Design review of a minibinder against an AraC family helix-turn-helix protein

The target was an AraC family regulatory helix-turn-helix protein from Bacteroidota, possibly a single domain of it: MPVRRCRSIYIKYKVKIIETRLLSSDMRINEMVDEFKFSDESHLNRVFKKYKGMSPSSFRKNELAKFLV

The starting design was a minibinder of 79 residues: MSDEERIRELKRKVIMALNYLAVLARKNPIDEEERRIILRDIRAHKRRIKSEKDLEDVEALAEAIKKFIRAVLELLASQ

In silico complex, binder last:
């Protein structure tokens, strides 16, 4: 498998796990930075936004808003 | 969708909403006593929704939890 494809699958997998953690726990974003080996919170936010269309904090906020409707 | 699937999905959404409310309660500049009460009530609601088994009871509790969440959000917004 080409190196580029391997990194894409790995990143997408991380994003899916982060999404699950955001929905199933009250874990802070900075704790996930360390767990998933992002360089900082900005890096995690950028990657998550690329795959989900919004930052992790916005994702939680949006899911809460949808539940309350 | 089966009742079991509906229950599982609704519980997941309720737990997600309560978890995010806990995040908000921890980061907002509110009184420590207020924070403690809010977090205690969140834990109690999480325990209650996890233990419900009937769809009607889960639905009724979810609606009550929505009212609780809205009330806490209003409190946090007033800070």
């Amino acid at each position: 498998m080409p190196v580029r494809r391997c990194r894409s699958i790995y990143i997408k997998y991380k994003v899916k796990i982060i999404e699950t953690r955001l929905l199933s726990s009250d874990m802070r974003i900075n704790e996930m930075v360390d767990e998933f080996k992002f360089s900082d919170e900005s890096h995690l936010n950028r990657v998550f936004k690329k795959y989900k269309g919004m930052s992790p904090s916005s994702f939680r906020k949006n899911e809460l808003a949808k539940f309350l409707v | 969708m089966s009742d079991e699937e509906r229950i599982r999905e609704l519980k997941r959404k309720v737990i997600m909403a309560l978890n995010y409310l806990a995040v908000l309660a921890r980061k907002n500049p509110i009184d420590e006593e207020e924070r403690r009460i809010i977090l205690r009530d969140i834990r109690a609601h999480k325990r209650r929704i996890k233990s419900e088994k009937d769809l009607e009871d889960v639905e009724a509790l979810a609606e009550a939890i929505k009212k609780f969440i809205r009330a806490v959000l209003e409190l946090l917004a007033s800070q």

The site joined two stretches of the target. One ran from helical Leu23 and Ser24 into a loop carrying Ser25 and Asp26. The other was helical and presented Arg60, Lys61, Glu63 and the hydrophobic Leu64, Phe67 and Leu68. Helix 1 of the binder spanned both stretches, while helix 3 met the hydrophobic group. All structures and outcomes here came from computational prediction, and none was tested in the laboratory.

Variant 1. N19P, in helix 1, scored above the starting design and became the current lead. Asn19 had hydrogen-bonded to the backbone of target Ser24 and rested against Ser25 and Asp26, whereas proline lay against target Leu23 and Ser25. Binder Ala17 and Leu21 gained contact with target Leu64, as did binder Ala22 with target Asp26, while binder Lys13 and Leu73 lost their packing. The compact ring may have reseated the helix favorably enough to outweigh the lost hydrogen bond.

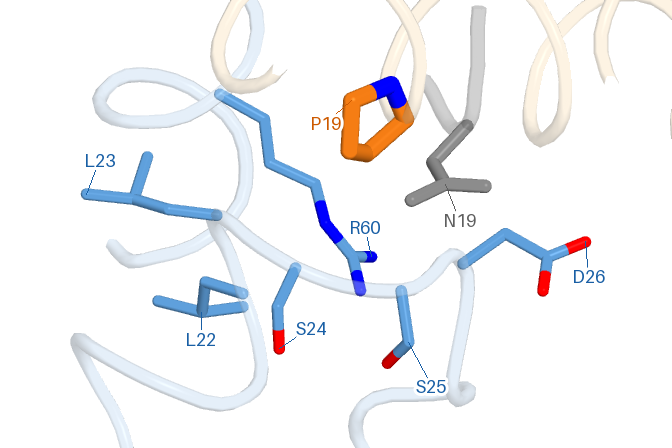
N19P near target Leu23, Ser24, Ser25 and Asp26, with the old side chain gray, the new one orange and target residues blue. Dashes in these pictures mark polar contacts in a single prediction; a bond that most other predictions lack is treated as absent in the text.

Variant 2. R26T with L73E scored far below the current lead, and the complex could not be modelled with confidence. In helix 1, Arg26 had formed a salt bridge with target Asp26, which threonine could not replace. In helix 3, Leu73 had only grazed target Leu64 and Leu68, greasy neighbors for a glutamate. Either mutation could have been responsible.

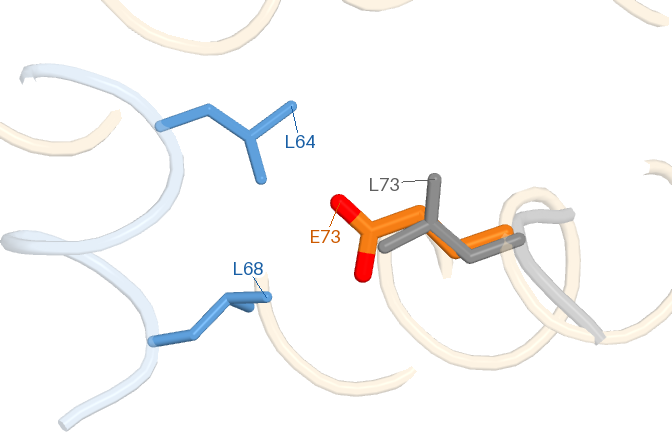
L73E, laid onto the earlier design's pose, with target Leu64 and Leu68.

Variant 3. With V14N, the design fell far below the current lead and had no reliable placement on the target. Val14, in helix 1, had packed against target Phe67. A polar amide probably suited that aromatic surface poorly, since the ring offered little to replace the water it would have to shed.

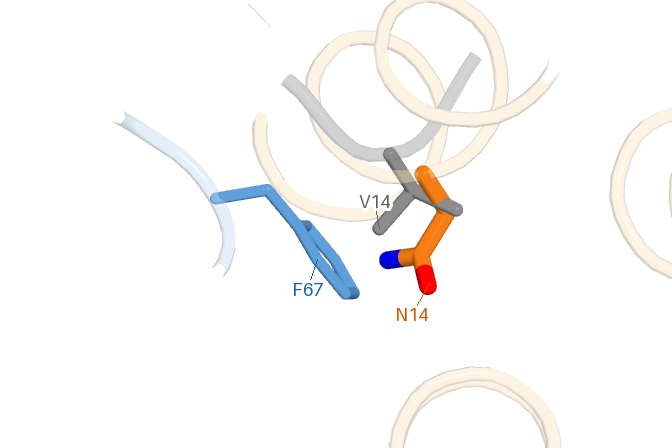
V14N beside target Phe67.

Variant 4. I65K, in helix 3, scored below the current lead. Lysine lay against target Phe67, which isoleucine had only brushed, but binder Leu21 lost its contact with target Leu64. Trading a hydrophobic side chain for a charged one may have disturbed the surrounding packing.

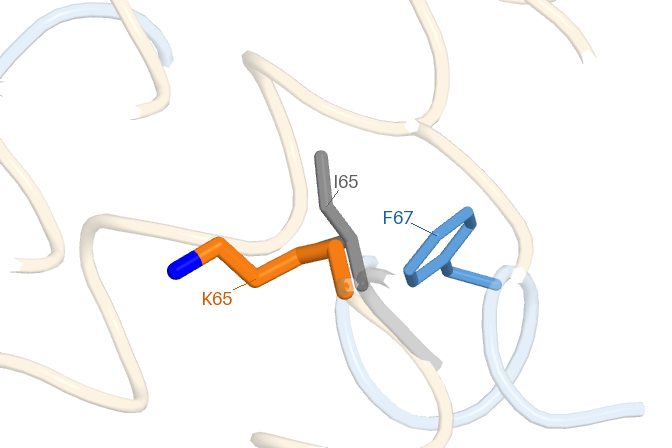
I65K beside target Phe67.

Variant 5. R70H came out about level with the current lead and was not adopted. Arg70, in helix 3, had both touched target Leu68 and hydrogen-bonded to its backbone. Histidine kept only the packing, and binder Lys66 slipped off the same leucine. Neither loss seemed to matter much.

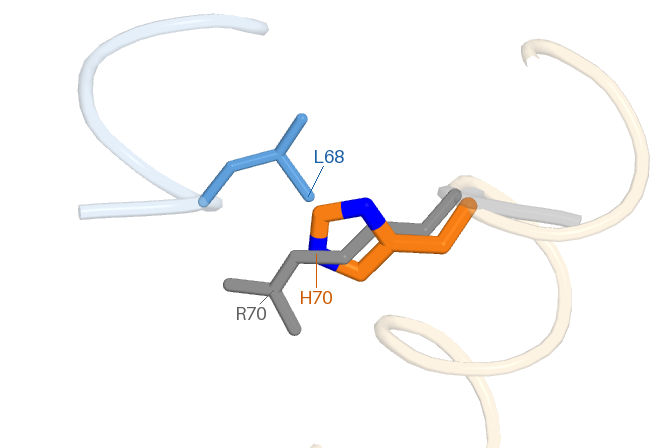
R70H next to target Leu68.

Variant 6. L73P scored far below the current lead, leaving the binder's position uncertain. Leu73 had made only glancing contact with target Leu64 and Leu68, so lost packing explained little. Proline lacks the backbone hydrogen that helices rely on, and here it may have distorted helix 3, although helix 1 had accepted one at position 19.

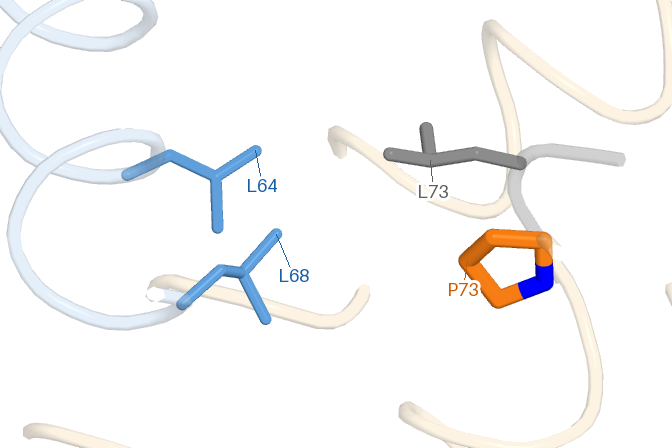
L73P near target Leu64 and Leu68.

Variant 7. K13Q, in helix 1, put the design below the current lead. Glutamine packed against target Phe67, where lysine had been only marginally in touch. The contacts did not account for the decline.

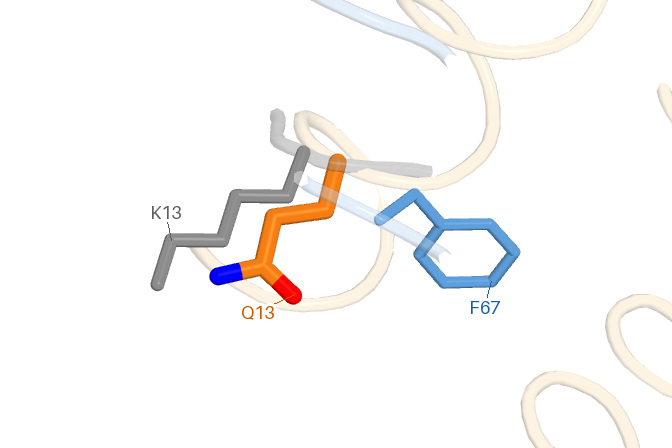
K13Q beside target Phe67.

Variant 8. A17F and P19E together scored far below the current lead and yielded no dependable model of the complex. Ala17 had sat against target Leu64 and Phe67, where a large ring may not have fitted. Glutamate replaced the proline that met target Leu23 and Ser25, bringing negative charge toward the Asp26 loop. The two helix 1 mutations could not be judged separately here.

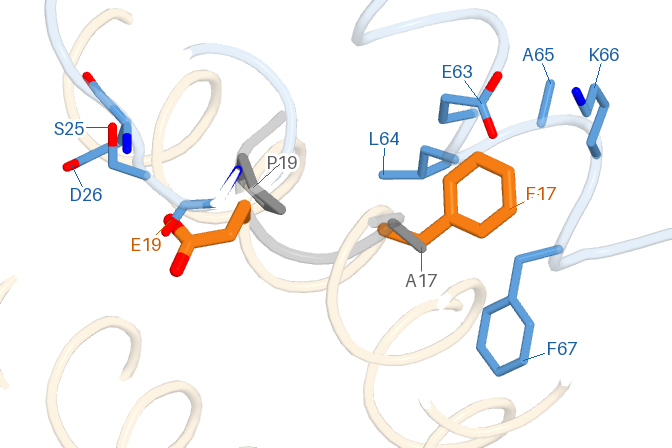
A17F and P19E, laid onto the earlier design's pose, with target Ser25, Asp26, Leu64 and Phe67.

Variant 9. Pairing A22D with R70N left the design far below the current lead, without a trustworthy binding mode. Ala22, in helix 1, had rested on target Asp26, so aspartate risked repulsion there. Asparagine replaced the arginine that engaged target Leu68. The earlier tolerance of histidine at position 70 made A22D the likelier cause, though this was not isolated.

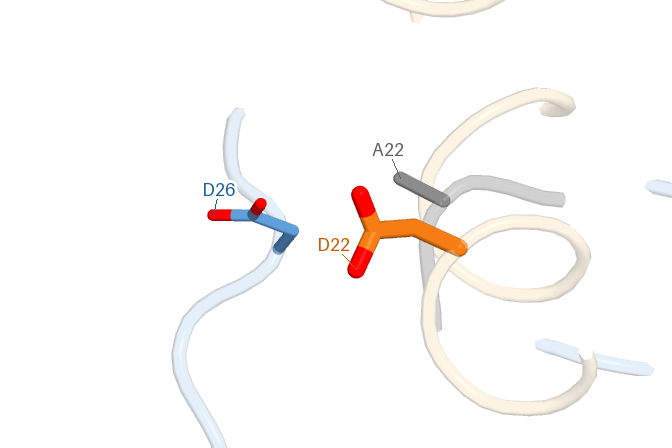
A22D next to target Asp26.

Variant 10. P19I with A22Y also scored far below the current lead, and the prediction settled on no clear arrangement. Pro19 had touched target Leu23 and Ser25, and Ala22 had touched target Asp26. Both replacements were bulkier, so either or both may have crowded the loop.

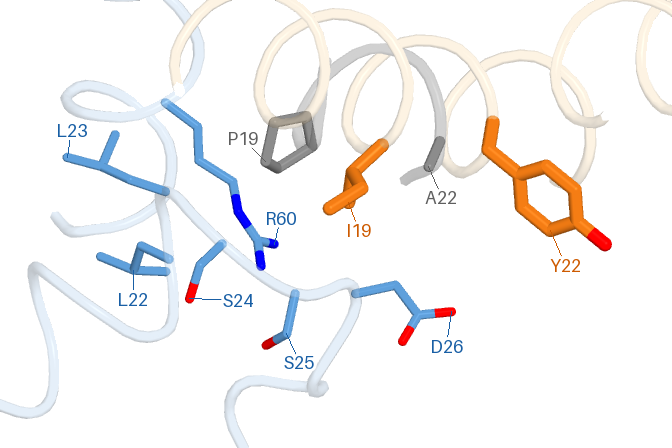
P19I and A22Y with target Leu23, Ser25, Asp26 and Arg60.

Variant 11. M16A plus V23I, both in helix 1, scored above the current lead and replaced it. Alanine kept methionine's contacts with target Leu23 and Glu63, and isoleucine kept valine's contact with target Arg60. Alanine's preference for helices or isoleucine's extra nonpolar surface might have helped, but the unchanged partners left the gain unexplained.

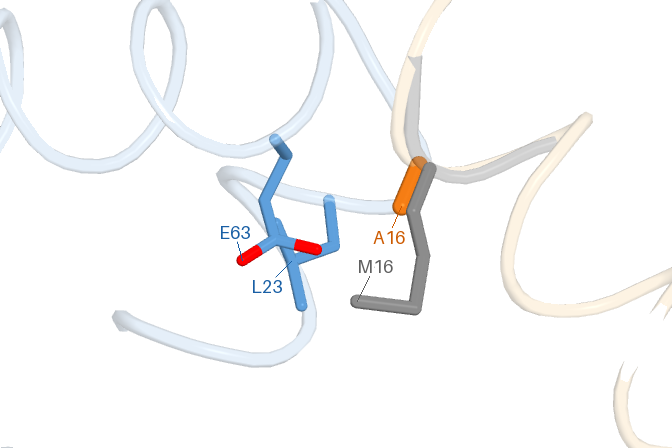
M16A near target Leu23 and Glu63.

Variant 12. R70L scored about the same as the current lead, so arginine stayed. Like histidine, leucine gave up the hydrogen bond to the backbone of target Leu68 while still packing on that residue. The bond again appeared dispensable.

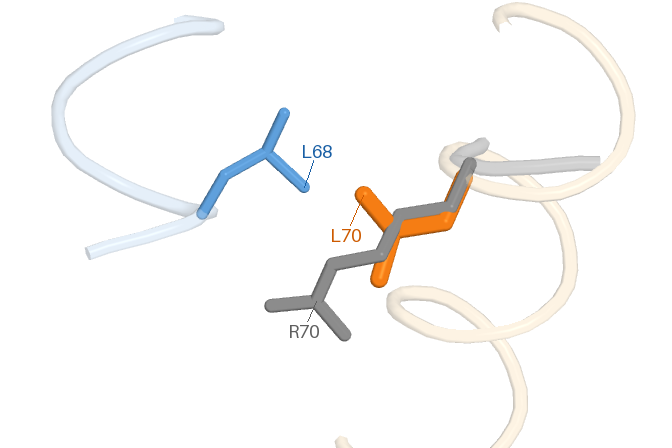
R70L next to target Leu68.

Variant 13. K27D, in helix 1, lifted the design above the current lead and was carried forward. Lysine had made no lasting contact with the target, whereas aspartate formed a salt bridge with target Arg28. Reversing the charge to complement that loop residue was the likely source of the gain.

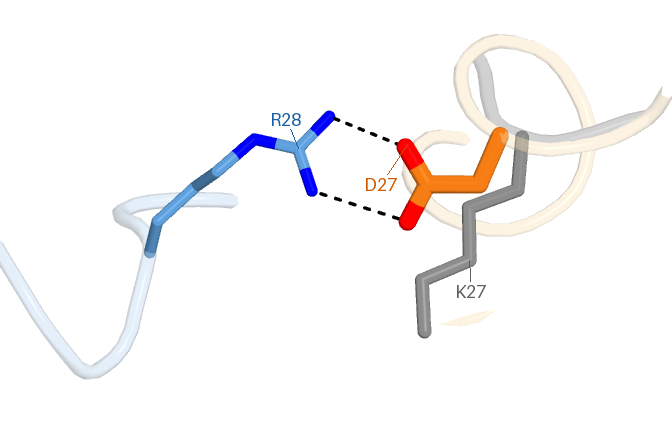
K27D beside target Arg28.

Variant 14. On its own, P19E scored far below the current lead. Glutamate kept proline's contact with target Ser25 but also pressed against target Asp26, placing two negative charges together. Binder Leu21 came off target Leu64, binder Ala22 came off target Asp26, and Lys46 in binder helix 2 lost a hydrogen bond to the backbone of target Ser24. Repulsion probably unseated the binder, and this mutation could have sufficed for the drop in variant 8.

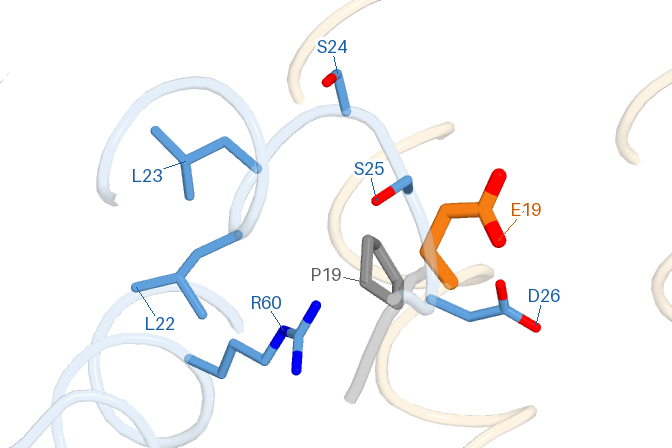
P19E with target Ser24, Ser25 and Asp26.

Variant 15. A22R with I23Q landed far below the current lead. Arg22 added a salt bridge to alanine's contact with target Asp26, but binder Arg26 lost its own bridge to that aspartate and leaned on target Arg28. Gln23 hydrogen-bonded to target Ser57 in place of isoleucine's packing on target Arg60, which binder Pro19 now touched. The new polar bonds apparently failed to compensate for what they displaced, though neither mutation could be blamed alone.

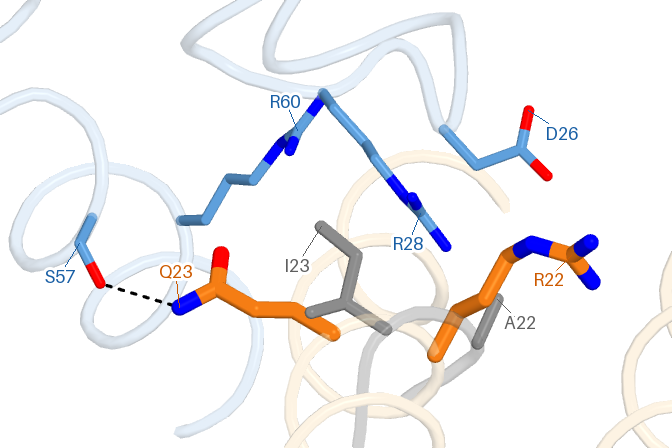
I23Q and A22R with target Asp26, Arg28, Ser57 and Arg60.

Variant 16. V14A combined with I37K scored above the current lead, and both mutations were kept. Ala14 still packed on target Phe67, while position 37, in helix 2, made no consistent target contact before or after. Binder Lys13 and Ile65 gained contact with target Phe67, and binder Pro19 with target Leu23. The smaller nonpolar side chain may have let the surfaces close up, but a contribution from Lys37 could not be excluded.

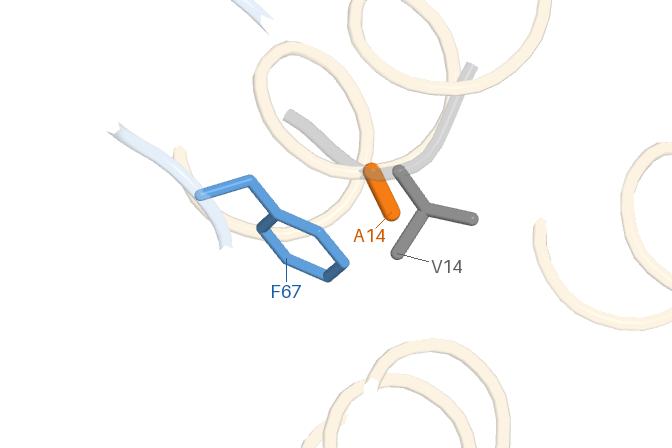
V14A beside target Phe67.

Variant 17. A16E with R26W scored far below the current lead, with no convincing placement of the binder. Glutamate put a charge where Ala16 had met target Leu23. Arg26 had sat near the like charge of target Arg28, but had also held target Asp26 through a salt bridge and a hydrogen bond to its backbone. Tryptophan could not supply that bridge. Either mutation might have explained the drop.

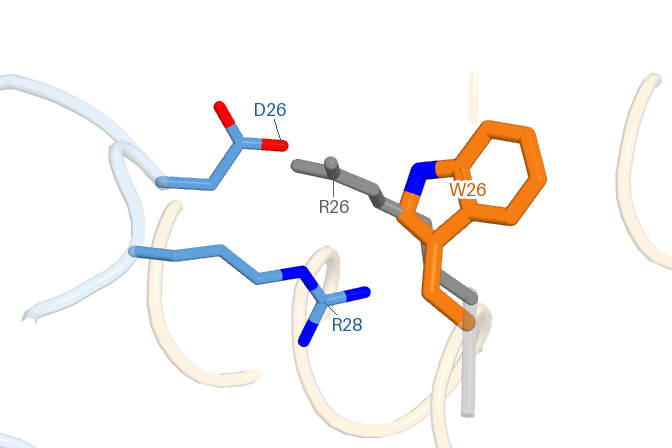
R26W, laid onto the earlier design's pose, with target Asp26 and Arg28.

The best design overall was variant 16, which carried V14A, M16A, N19P, V23I, K27D and I37K. It scored far above the starting design, and its interface was predicted with confidence: MSDEERIRELKRKAIAALPYLAILARDNPIDEEERRKILRDIRAHKRRIKSEKDLEDVEALAEAIKKFIRAVLELLASQ

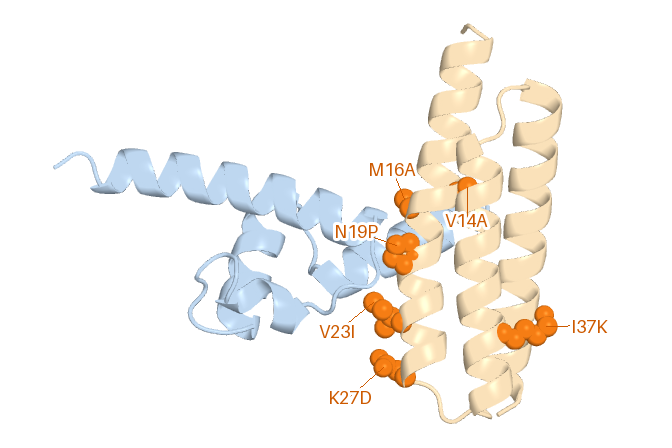
The whole final complex, with the target pale blue, the binder pale orange and side chains that differ from the start as orange spheres.

The predictions favored a close, largely nonpolar fit around target Leu64, Phe67 and Leu68. Binder Ala14, Ala17, Leu21, Ala62, Ile65 and Ile69 supplied it, flanked by Lys13 and by Lys66, which hydrogen-bonded to the backbone of target Phe67. Binder Tyr20 covered target Arg60, Lys61 and Leu64, though it was never varied. Position 70 accepted arginine, histidine or leucine about equally.

Along the stretch from target Leu23 to Arg28, the predictions favored compact side chains in binder Ala16, Pro19 and Ala22, with hydrophobic Ile23 reaching target Arg60. Beside them came complementary charges, binder Arg26 for target Asp26 and binder Asp27 for target Arg28. The case for Asp27 was the more direct, because Arg26 was only ever replaced alongside another mutation.

The clearest things to avoid in the binder were asparagine at 14, glutamate at 19 and proline at 73, followed by glutamine at 13 and lysine at 65. Bulk at 17, bulk or charge at 22, and an acid at 16 were suspect only from paired mutations. Across the site, the predictions favored snug packing and matched charges, and an added contact or hydrogen bond alone did not assure a better design.